Q: What surface of the target does this binder cover? The target is a DUF4367 domain-containing protein from Gammaproteobacteria, and the design is an 83-residue minibinder.

Target sequence: MDRNGIKSQYEISKPGYGDGYNVSLKLADDSLLVGFISNKEDAAIRIEQIREFGNAESNYHIYEMEEEESFYFMLSMNGSMSRDNILASSDMFDSRSELESIIKNVVRESQTTRIIDSTEI

Starting binder: SLKKLLLNFARRTSSRYSKEDQKELIEIMSLIYDGVIKEGEEFTEKSSFKILRKVAEEKGLSKKIIKRAQMIIVMFFFYFFGN

Backbone model:
């Protein structure tokens, strides 16, 4: 659990081009959740949605790219996999068991109250 | 253009990585798009992975970078061409 004192946090950032914001959850291993957000009020809503739905493993859906032997997950609202209900996605991993372990960490760390807004300059 | 859309998406989704990795991933996406077009293929998830394998071999890409490139491709097609 403790990753040498590194604490999890949400980050709101500008993507460097175009309108809107990114929201990510940063962990010791760079396990990021990313969404397209049009304004900062929606970023806060997305973080609360990730907290609300991210505390239950059943909302994390694992996908396999068989040709690439690669695995990822998507976190959804209400078990739906439509684009409008996807809150975040993982990076790509080499094994299902590794990804399942990451999910357990994300379930715990998604409850963090730390939020860094890197757009306040 | 579709290439511009891909590169902007890559920039946005890779902003969570180091600046060095972000720059490399954006370059890789450009090479993938150009490679698909050069081969006369339709730009799809499958053709993109085919070209990514070639780019990875030619440039000796690390496994980390390959996995991140794969994720950018998956997310791009999910968000712009998925359900």
């Amino acid at each position: 659990m403790d990753r040498n004192g590194i604490k999890s946090q949400y980050e709101i950032s500008k993507p460097g081009y175009g309108d809107g914001y990114n929201v990510s959850l940063k962990l010791a291993d760079d396990s990021l959740l990313v969404g397209f957000i049009s304004n900062k009020e929606d970023a806060a809503i997305r973080i609360e949605q990730i907290r609300e739905f991210g505390n239950a493993e059943s909302n994390y859906h694992i996908y396999e790219m068989e040709e690439e032997e690669s695995f990822y997950f998507m976190l959804s609202m209400n078990g739906s996999m439509s684009r409008d209900n996807i809150l975040a996605s993982s990076d790509m991993f080499d094994s299902r068991s590794e990804l399942e372990s990451i999910i357990k960490n994300v379930v715990r760390e998604s409850q963090t109250t730390r939020i860094i807004d890197s757009t306040e300059i | 253009s579709l290439k511009k859309l891909l590169l902007n998406f890559a920039r946005r989704t890779s902003s969570r990585y180091s600046k060095e990795d972000q720059k490399e991933l954006i370059e890789i996406m450009s090479l993938i798009y150009d490679g698909v077009i050069k081969e006369g293929e339709e730009f799809t998830e499958k053709s993109s992975f085919k070209i990514l394998r070639k780019v990875a071999e030619e440039k000796g890409l690390s496994k980390k970078i390959i996995k991140r490139a794969q994720m950018i491709i998956v997310m791009f097609f999910f968000y712009f061409f998925g359900n």

A: It covers a face of strands with their neighboring loops and helical segments. Binder helix 4 lies across target M65, Y72, M74 and M92, while helix 1 meets target P15, Y17, N22 and F36. Basic binder side chains pair with target E68, D91 and D94. All structures and binding changes here are computed predictions, with nothing measured.

Q: Taking the starting binder as the working design, does R12E/M71F compromise binding?

A: Yes, predicted binding weakens. Binder R12 rests against target P15 and F36 and hydrogen-bonds to N22 and the D19 and Y21 backbones. Glutamate retains only P15 of these, shifting to target G16 and Y17. Binder F71 keeps methionine's partners, but three polar links disappear elsewhere. The disruption at position 12 is a plausible cause, though neither replacement is isolated.

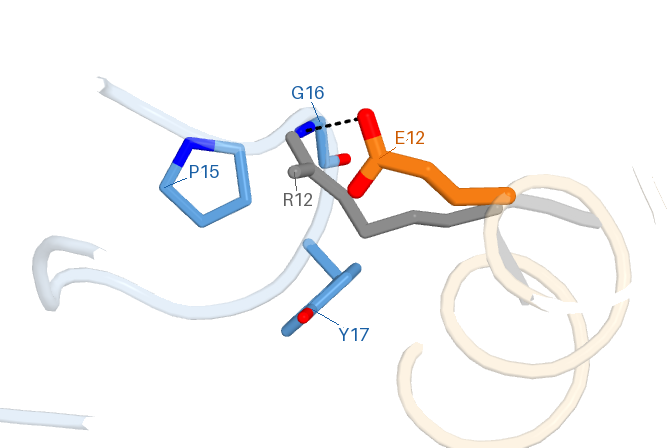
R12E near target P15, G16 and Y17, with the old binder laid onto the new pose, the old side chain gray, the new one orange and target residues blue. Dashes in these pictures mark polar contacts in a single prediction; the description keeps to bonds found in a majority of the models.

Q: True or false: F49M/K67S/F78N would boost affinity.

A: False; predicted affinity falls sharply, and no reliable bound arrangement emerges. In the working design, binder F49 touches target M65, binder K67 pairs with target D94, and binder F78 sits against target M74, R83 and I86. Removing two aromatic rings and a charge together probably takes away too much.

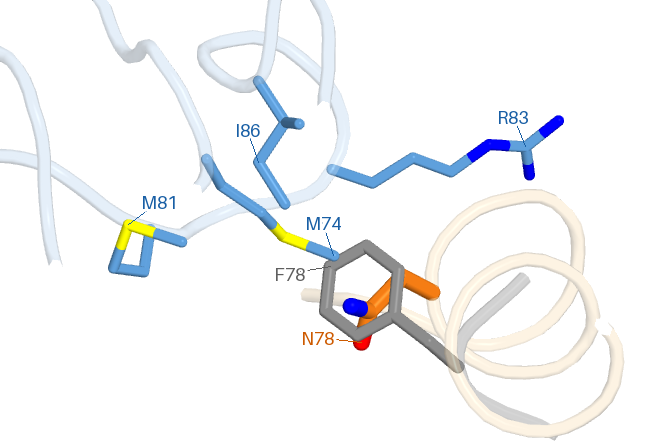
F78N with target M74, M81, R83 and I86.

Q: Describe how the K38A variant binds compared with the working design.

A: It is predicted to bind about as well. Neither lysine nor alanine at this helix 2 position makes lasting contact with the target. The starting binder stays.

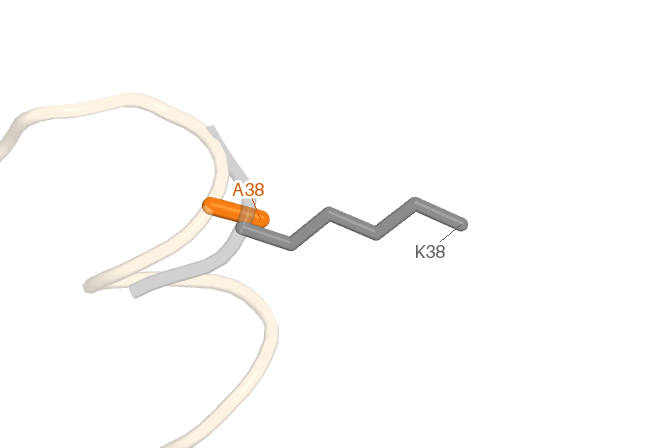
K38A, with no target residue near enough to draw.

Q: Relative to the working design, is R53D/Y79F a tighter or a looser binder?

A: Looser, in the model. On helix 3, binder R53 forms a salt bridge with target E68, whereas aspartate puts a like charge beside it, probably causing repulsion. Binder F79 keeps the backbone hydrogen bond to target R83 but loses tyrosine's contact with target F36, which may also matter.

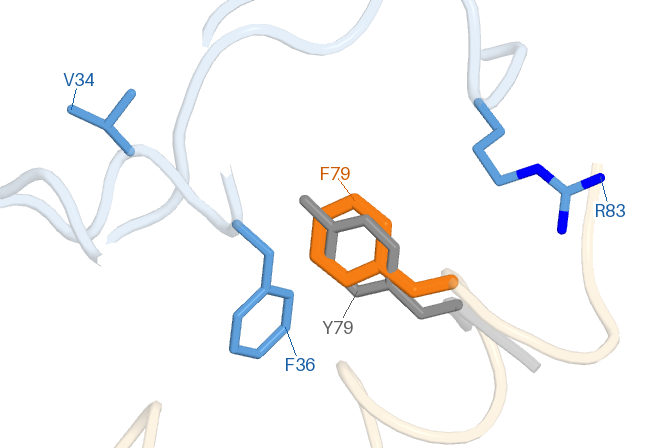
Y79F with target V34, F36 and R83.

Q: Tell me whether R12Q/Q70L/F80Y gains or loses affinity.

A: Neither; computed affinity is essentially unchanged, so the variant is set aside. Binder Q12 loses target F36 but still reaches P15, D19 and N22. On helix 4, L70 gives up hydrogen bonds to target E68 and S70 while retaining its packing, and either ring at position 80 only grazes target R83. Binder F78 adds contact with target M81, so gains and losses may cancel.

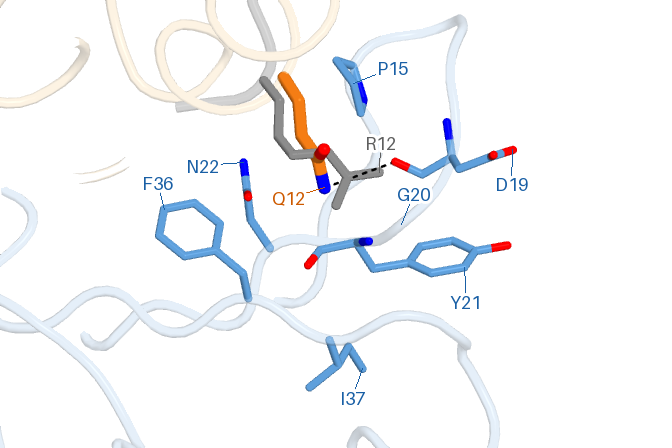
R12Q among target P15, D19, G20, N22 and F36.

Q: Does R53E/F78P compromise binding?

A: Yes, severely in the prediction, which cannot place the binder with confidence. Glutamate would face the negative charge of target E68. Proline removes the ring that meets target M74, R83 and I86, and it could distort helix 4 because it lacks a backbone hydrogen-bond donor.

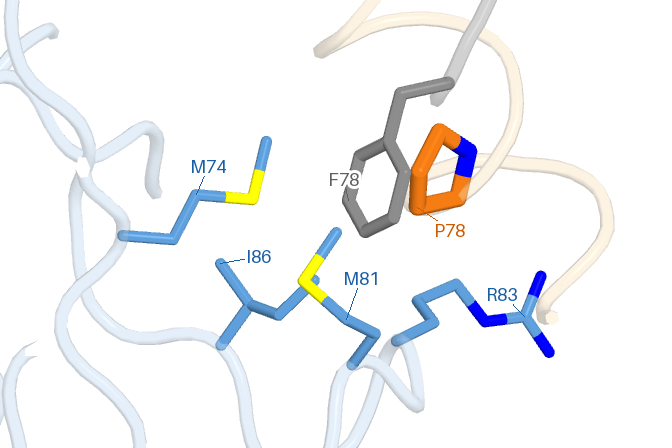
F78P with target M74, M81, R83 and I86.

Q: True or false: I37K/F49L/M71R would raise affinity.

A: True, predicted affinity rises, and this becomes the working design. Binder M71 simply lay against target Y72, D91 and M92. Arginine forms a salt bridge with D91 and hydrogen bonds to target S89 and the S90 backbone, which suits this polar edge. Binder L49 keeps target M65 and adds E68, binder R53 gains a bridge to target E67, and position 37 has no steady partner. A few contacts vanish elsewhere. R71 is an appealing explanation, but the gain belongs to the three replacements together.

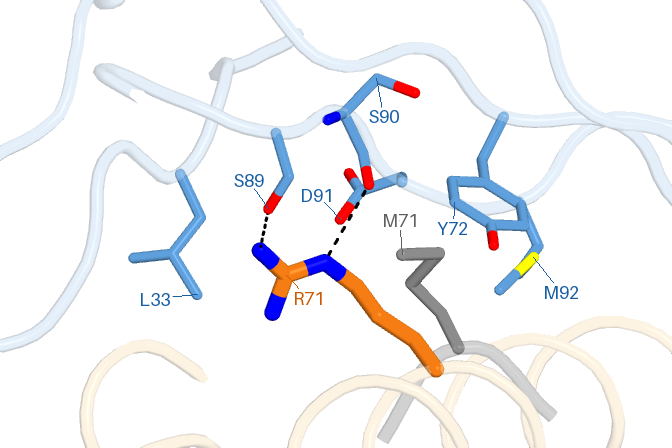
M71R among target L33, Y72, S89, S90, D91 and M92.

Q: How does R11W/R12K/T13N bind compared with this new working design?

A: Far more weakly, by prediction. Binder W11 still meets target Y17 and adds G18, but K12 keeps only target F36, losing P15 and the hydrogen bonds to Y17, D19 and N22. Position 13 has no steady contact either way. Lysine preserves the charge, so arginine's broader hydrogen-bonding group may be what counts, although the other replacements could contribute.

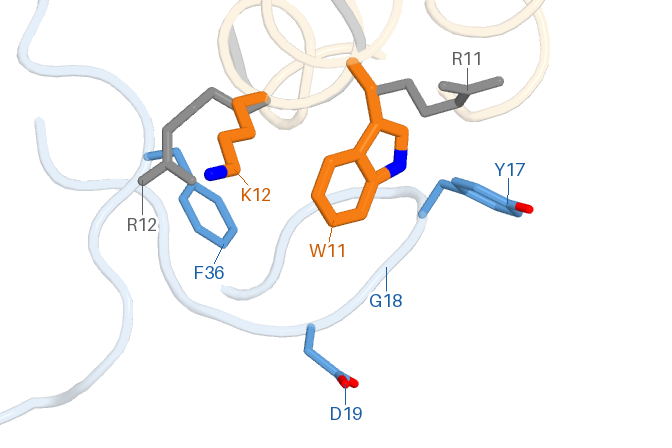
R12K and R11W near target Y17, G18, D19 and F36, with the old binder laid onto the new pose.

Q: Is S48H tighter or looser than the working design?

A: Tighter in the model, and it is carried forward. Neither serine nor histidine at this helix 3 position touches the target consistently, so the contacts do not explain the gain.

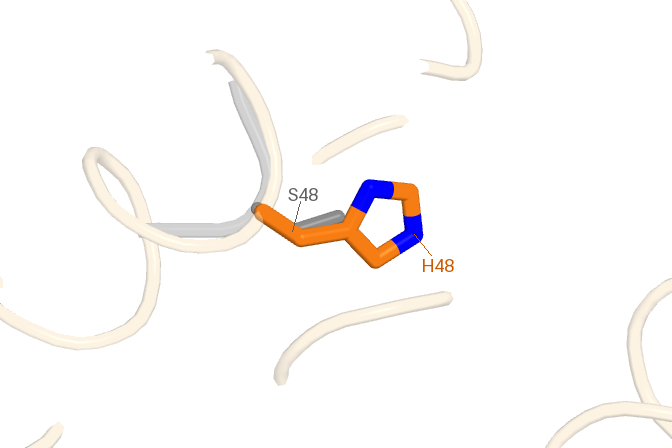
S48H, with no target residue close enough to show.

Q: Does R68K/R71F gain or lose affinity?

A: It loses predicted affinity. Binder position 68 has no stable partner before or after. F71 lies against target S90, D91 and M92 but cannot reproduce arginine's salt bridge and hydrogen bonds, supporting the idea that this site favors a polar, positive side chain.

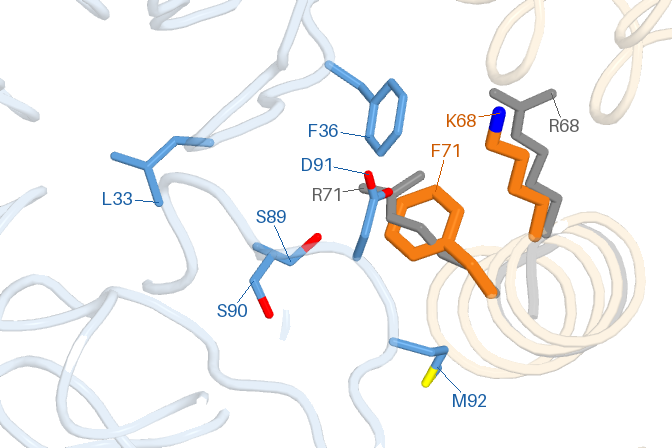
R71F and R68K with target L33, F36, S89, S90, D91 and M92.

Q: Does V74A compromise binding?

A: Yes, the computed loss is large. Binder V74, on helix 4, nestles among target M65, Y72 and M92. Alanine no longer reaches M92 and probably leaves this hydrophobic site underfilled. The bridge from binder R53 to target E67 also goes.

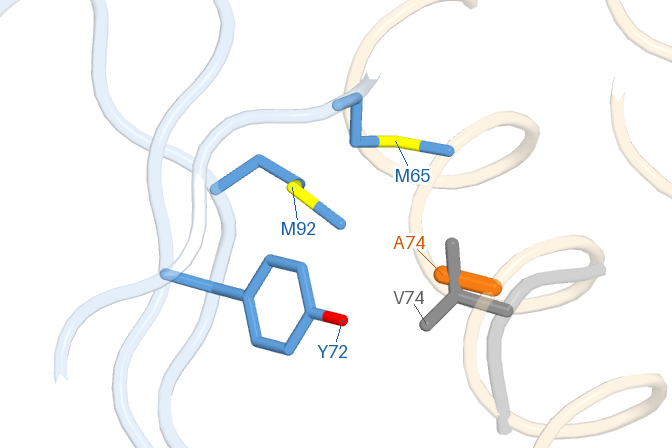
V74A with target M65, Y72 and M92.

Q: True or false: V74I would boost affinity.

A: False; expected affinity drops steeply, with no dependable bound structure. Isoleucine is just one carbon larger than valine, which suggests that there is little spare room among target M65, Y72 and M92.

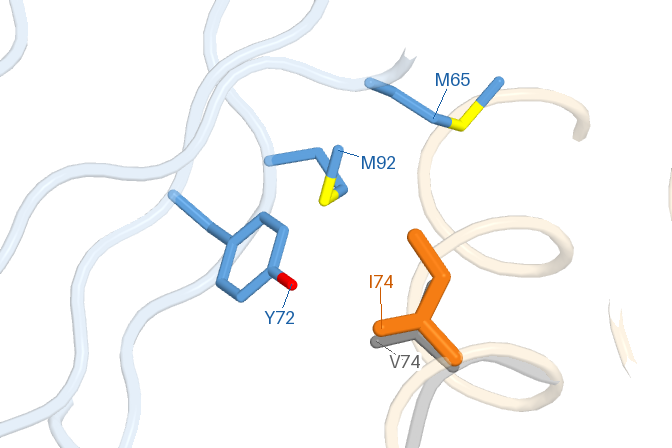
V74I with target M65, Y72 and M92.

Q: Describe how F81Y binds compared with the working design.

A: Much the same, according to the model, and it is not kept. Binder F81, at the end of helix 4, has no steady contact, and tyrosine merely brushes target R83.

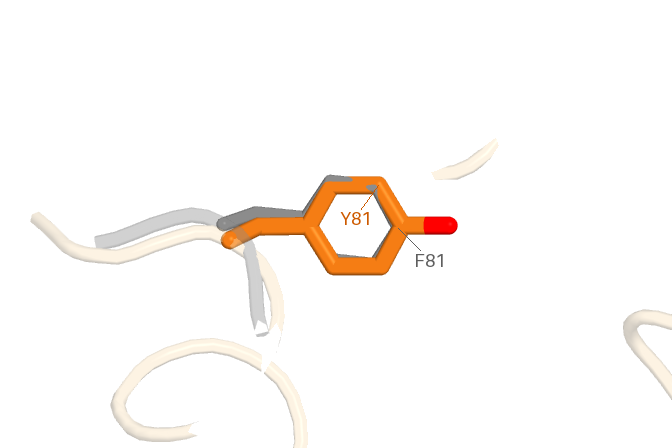
F81Y, with no target residue within drawing range.

Q: Is R12S a tighter or a looser binder?

A: It is predicted to be looser. Serine retains target P15 and hydrogen bonds with Y17 and N22, but loses F36 and the D19 backbone. Binder R16 and R71 also lose target L33. This lone replacement shows that position 12 matters in the model, probably through its reach.

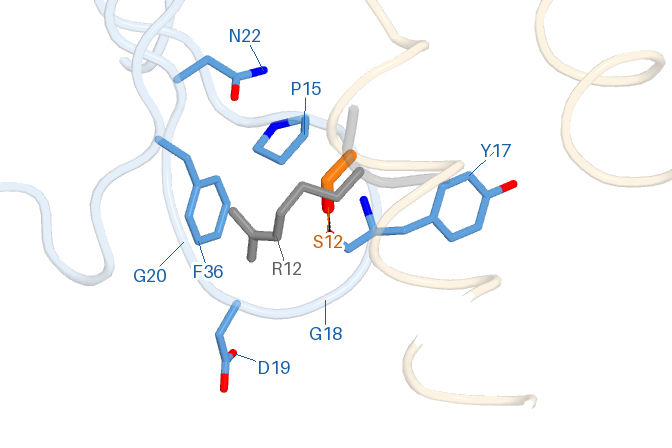
R12S among target P15, Y17, D19, N22 and F36.

Q: Tell me whether V74E gains or loses affinity.

A: It loses a great deal of predicted affinity, and its placement becomes uncertain. Glutamate would put a longer, charged side chain where valine meets target M65, Y72 and M92, and burying that charge is likely costly.

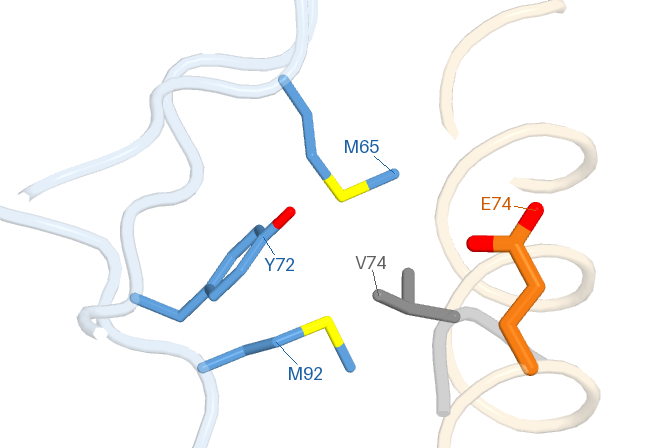
V74E with target M65, Y72 and M92.

Q: Does L49V compromise binding?

A: Yes, modelled binding is far weaker. Binder L49 spans target M65 and E68, whereas valine hardly reaches E68 and misses M65. Binder R53 also loses its bridge to target E67. The shorter side chain seems unable to seat helix 3 as well.

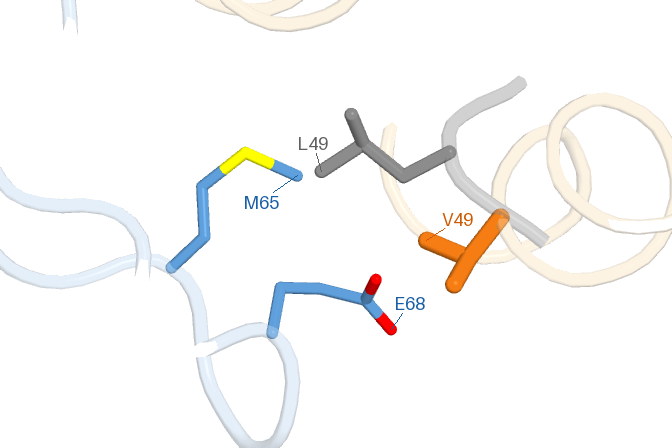
L49V with target M65 and E68.

Q: True or false: R12Y/K63R would increase affinity.

A: False; predicted affinity goes far down. Binder Y12 keeps target P15 and F36 and hydrogen-bonds to Y21 and N22, but loses arginine's bonds to the Y17 and D19 backbones. On helix 4, R63 preserves lysine's salt bridge with target D94. The altered hold on the target loop may contribute, but the contacts do not readily explain so large a loss.

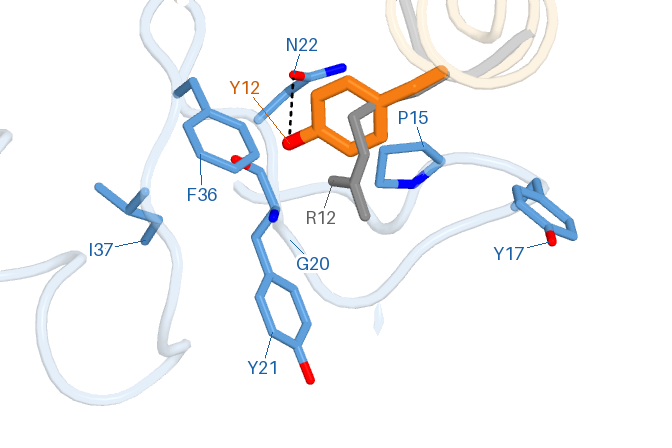
R12Y among target P15, Y17, G20, Y21, N22 and F36.

Q: Describe how T13D/Y79E binds compared with the working design.

A: It is predicted to bind more tightly, and both replacements are kept. Binder D13, like threonine, has no steady contact, and E79 retains the backbone hydrogen bond to target R83. Binder R16 gains target V34 and binder M75 gains target Y72, while two contacts with target L33 disappear. A negative charge near R83 could help, but no salt bridge appears, so the cause remains uncertain.

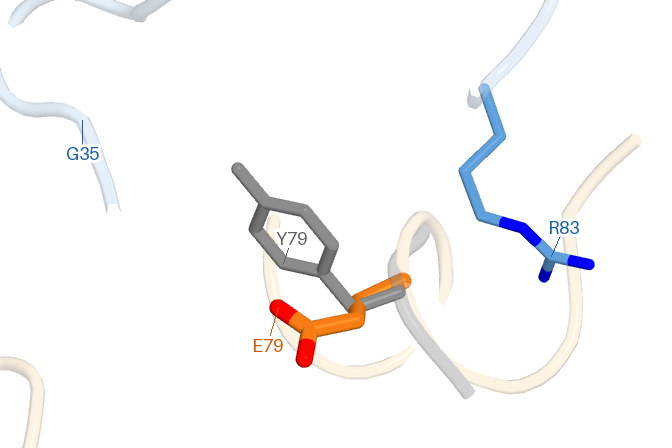
Y79E with target G35 and R83.

Q: Which design comes out best overall?

A: The one carrying T13D/I37K/S48H/F49L/M71R/Y79E. It is predicted to bind far better than the start, with a confidently modelled interface.

Final binder: SLKKLLLNFARRDSSRYSKEDQKELIEIMSLIYDGVKKEGEEFTEKSHLKILRKVAEEKGLSKKIIKRAQRIIVMFFFEFFGN

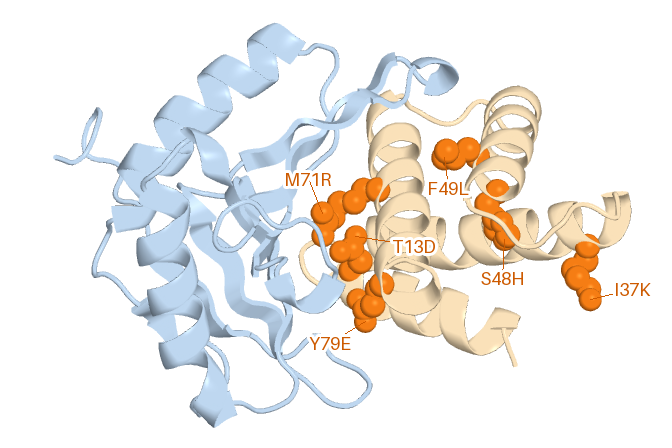
The whole final complex, with the target pale blue, the binder pale orange and side chains that differ from the start as orange spheres.

Q: What does this target want from a binder?

A: The predictions favor a closely fitted hydrophobic center. Binder position 74 does best with valine against target M65, Y72 and M92, and position 49 needs enough length to reach target M65, as leucine has. Binder M75 and F78 extend the packing over target M74, although F78 is only ever replaced alongside other residues.

Around that center, they favor positive side chains facing acidic ones: binder R53 with target E67 and E68, binder K63 and K67 with target D94, and binder R16 with target D91. Arginine also suits binder position 71, bonding to target S89 and S90, and position 12, lying against target P15 and F36, where glutamine is tolerated in one combination. The R71 salt bridge and R12 hydrogen bonds are absent from the final model, so those links are less certain.

The predictions argue against shrinking, enlarging or charging binder position 74, and against shortening 49 to valine or 12 to serine. From combined replacements only, they also discourage acids at 53, asparagine or proline at 78, phenylalanine at 71, and glutamate, lysine or tyrosine at 12.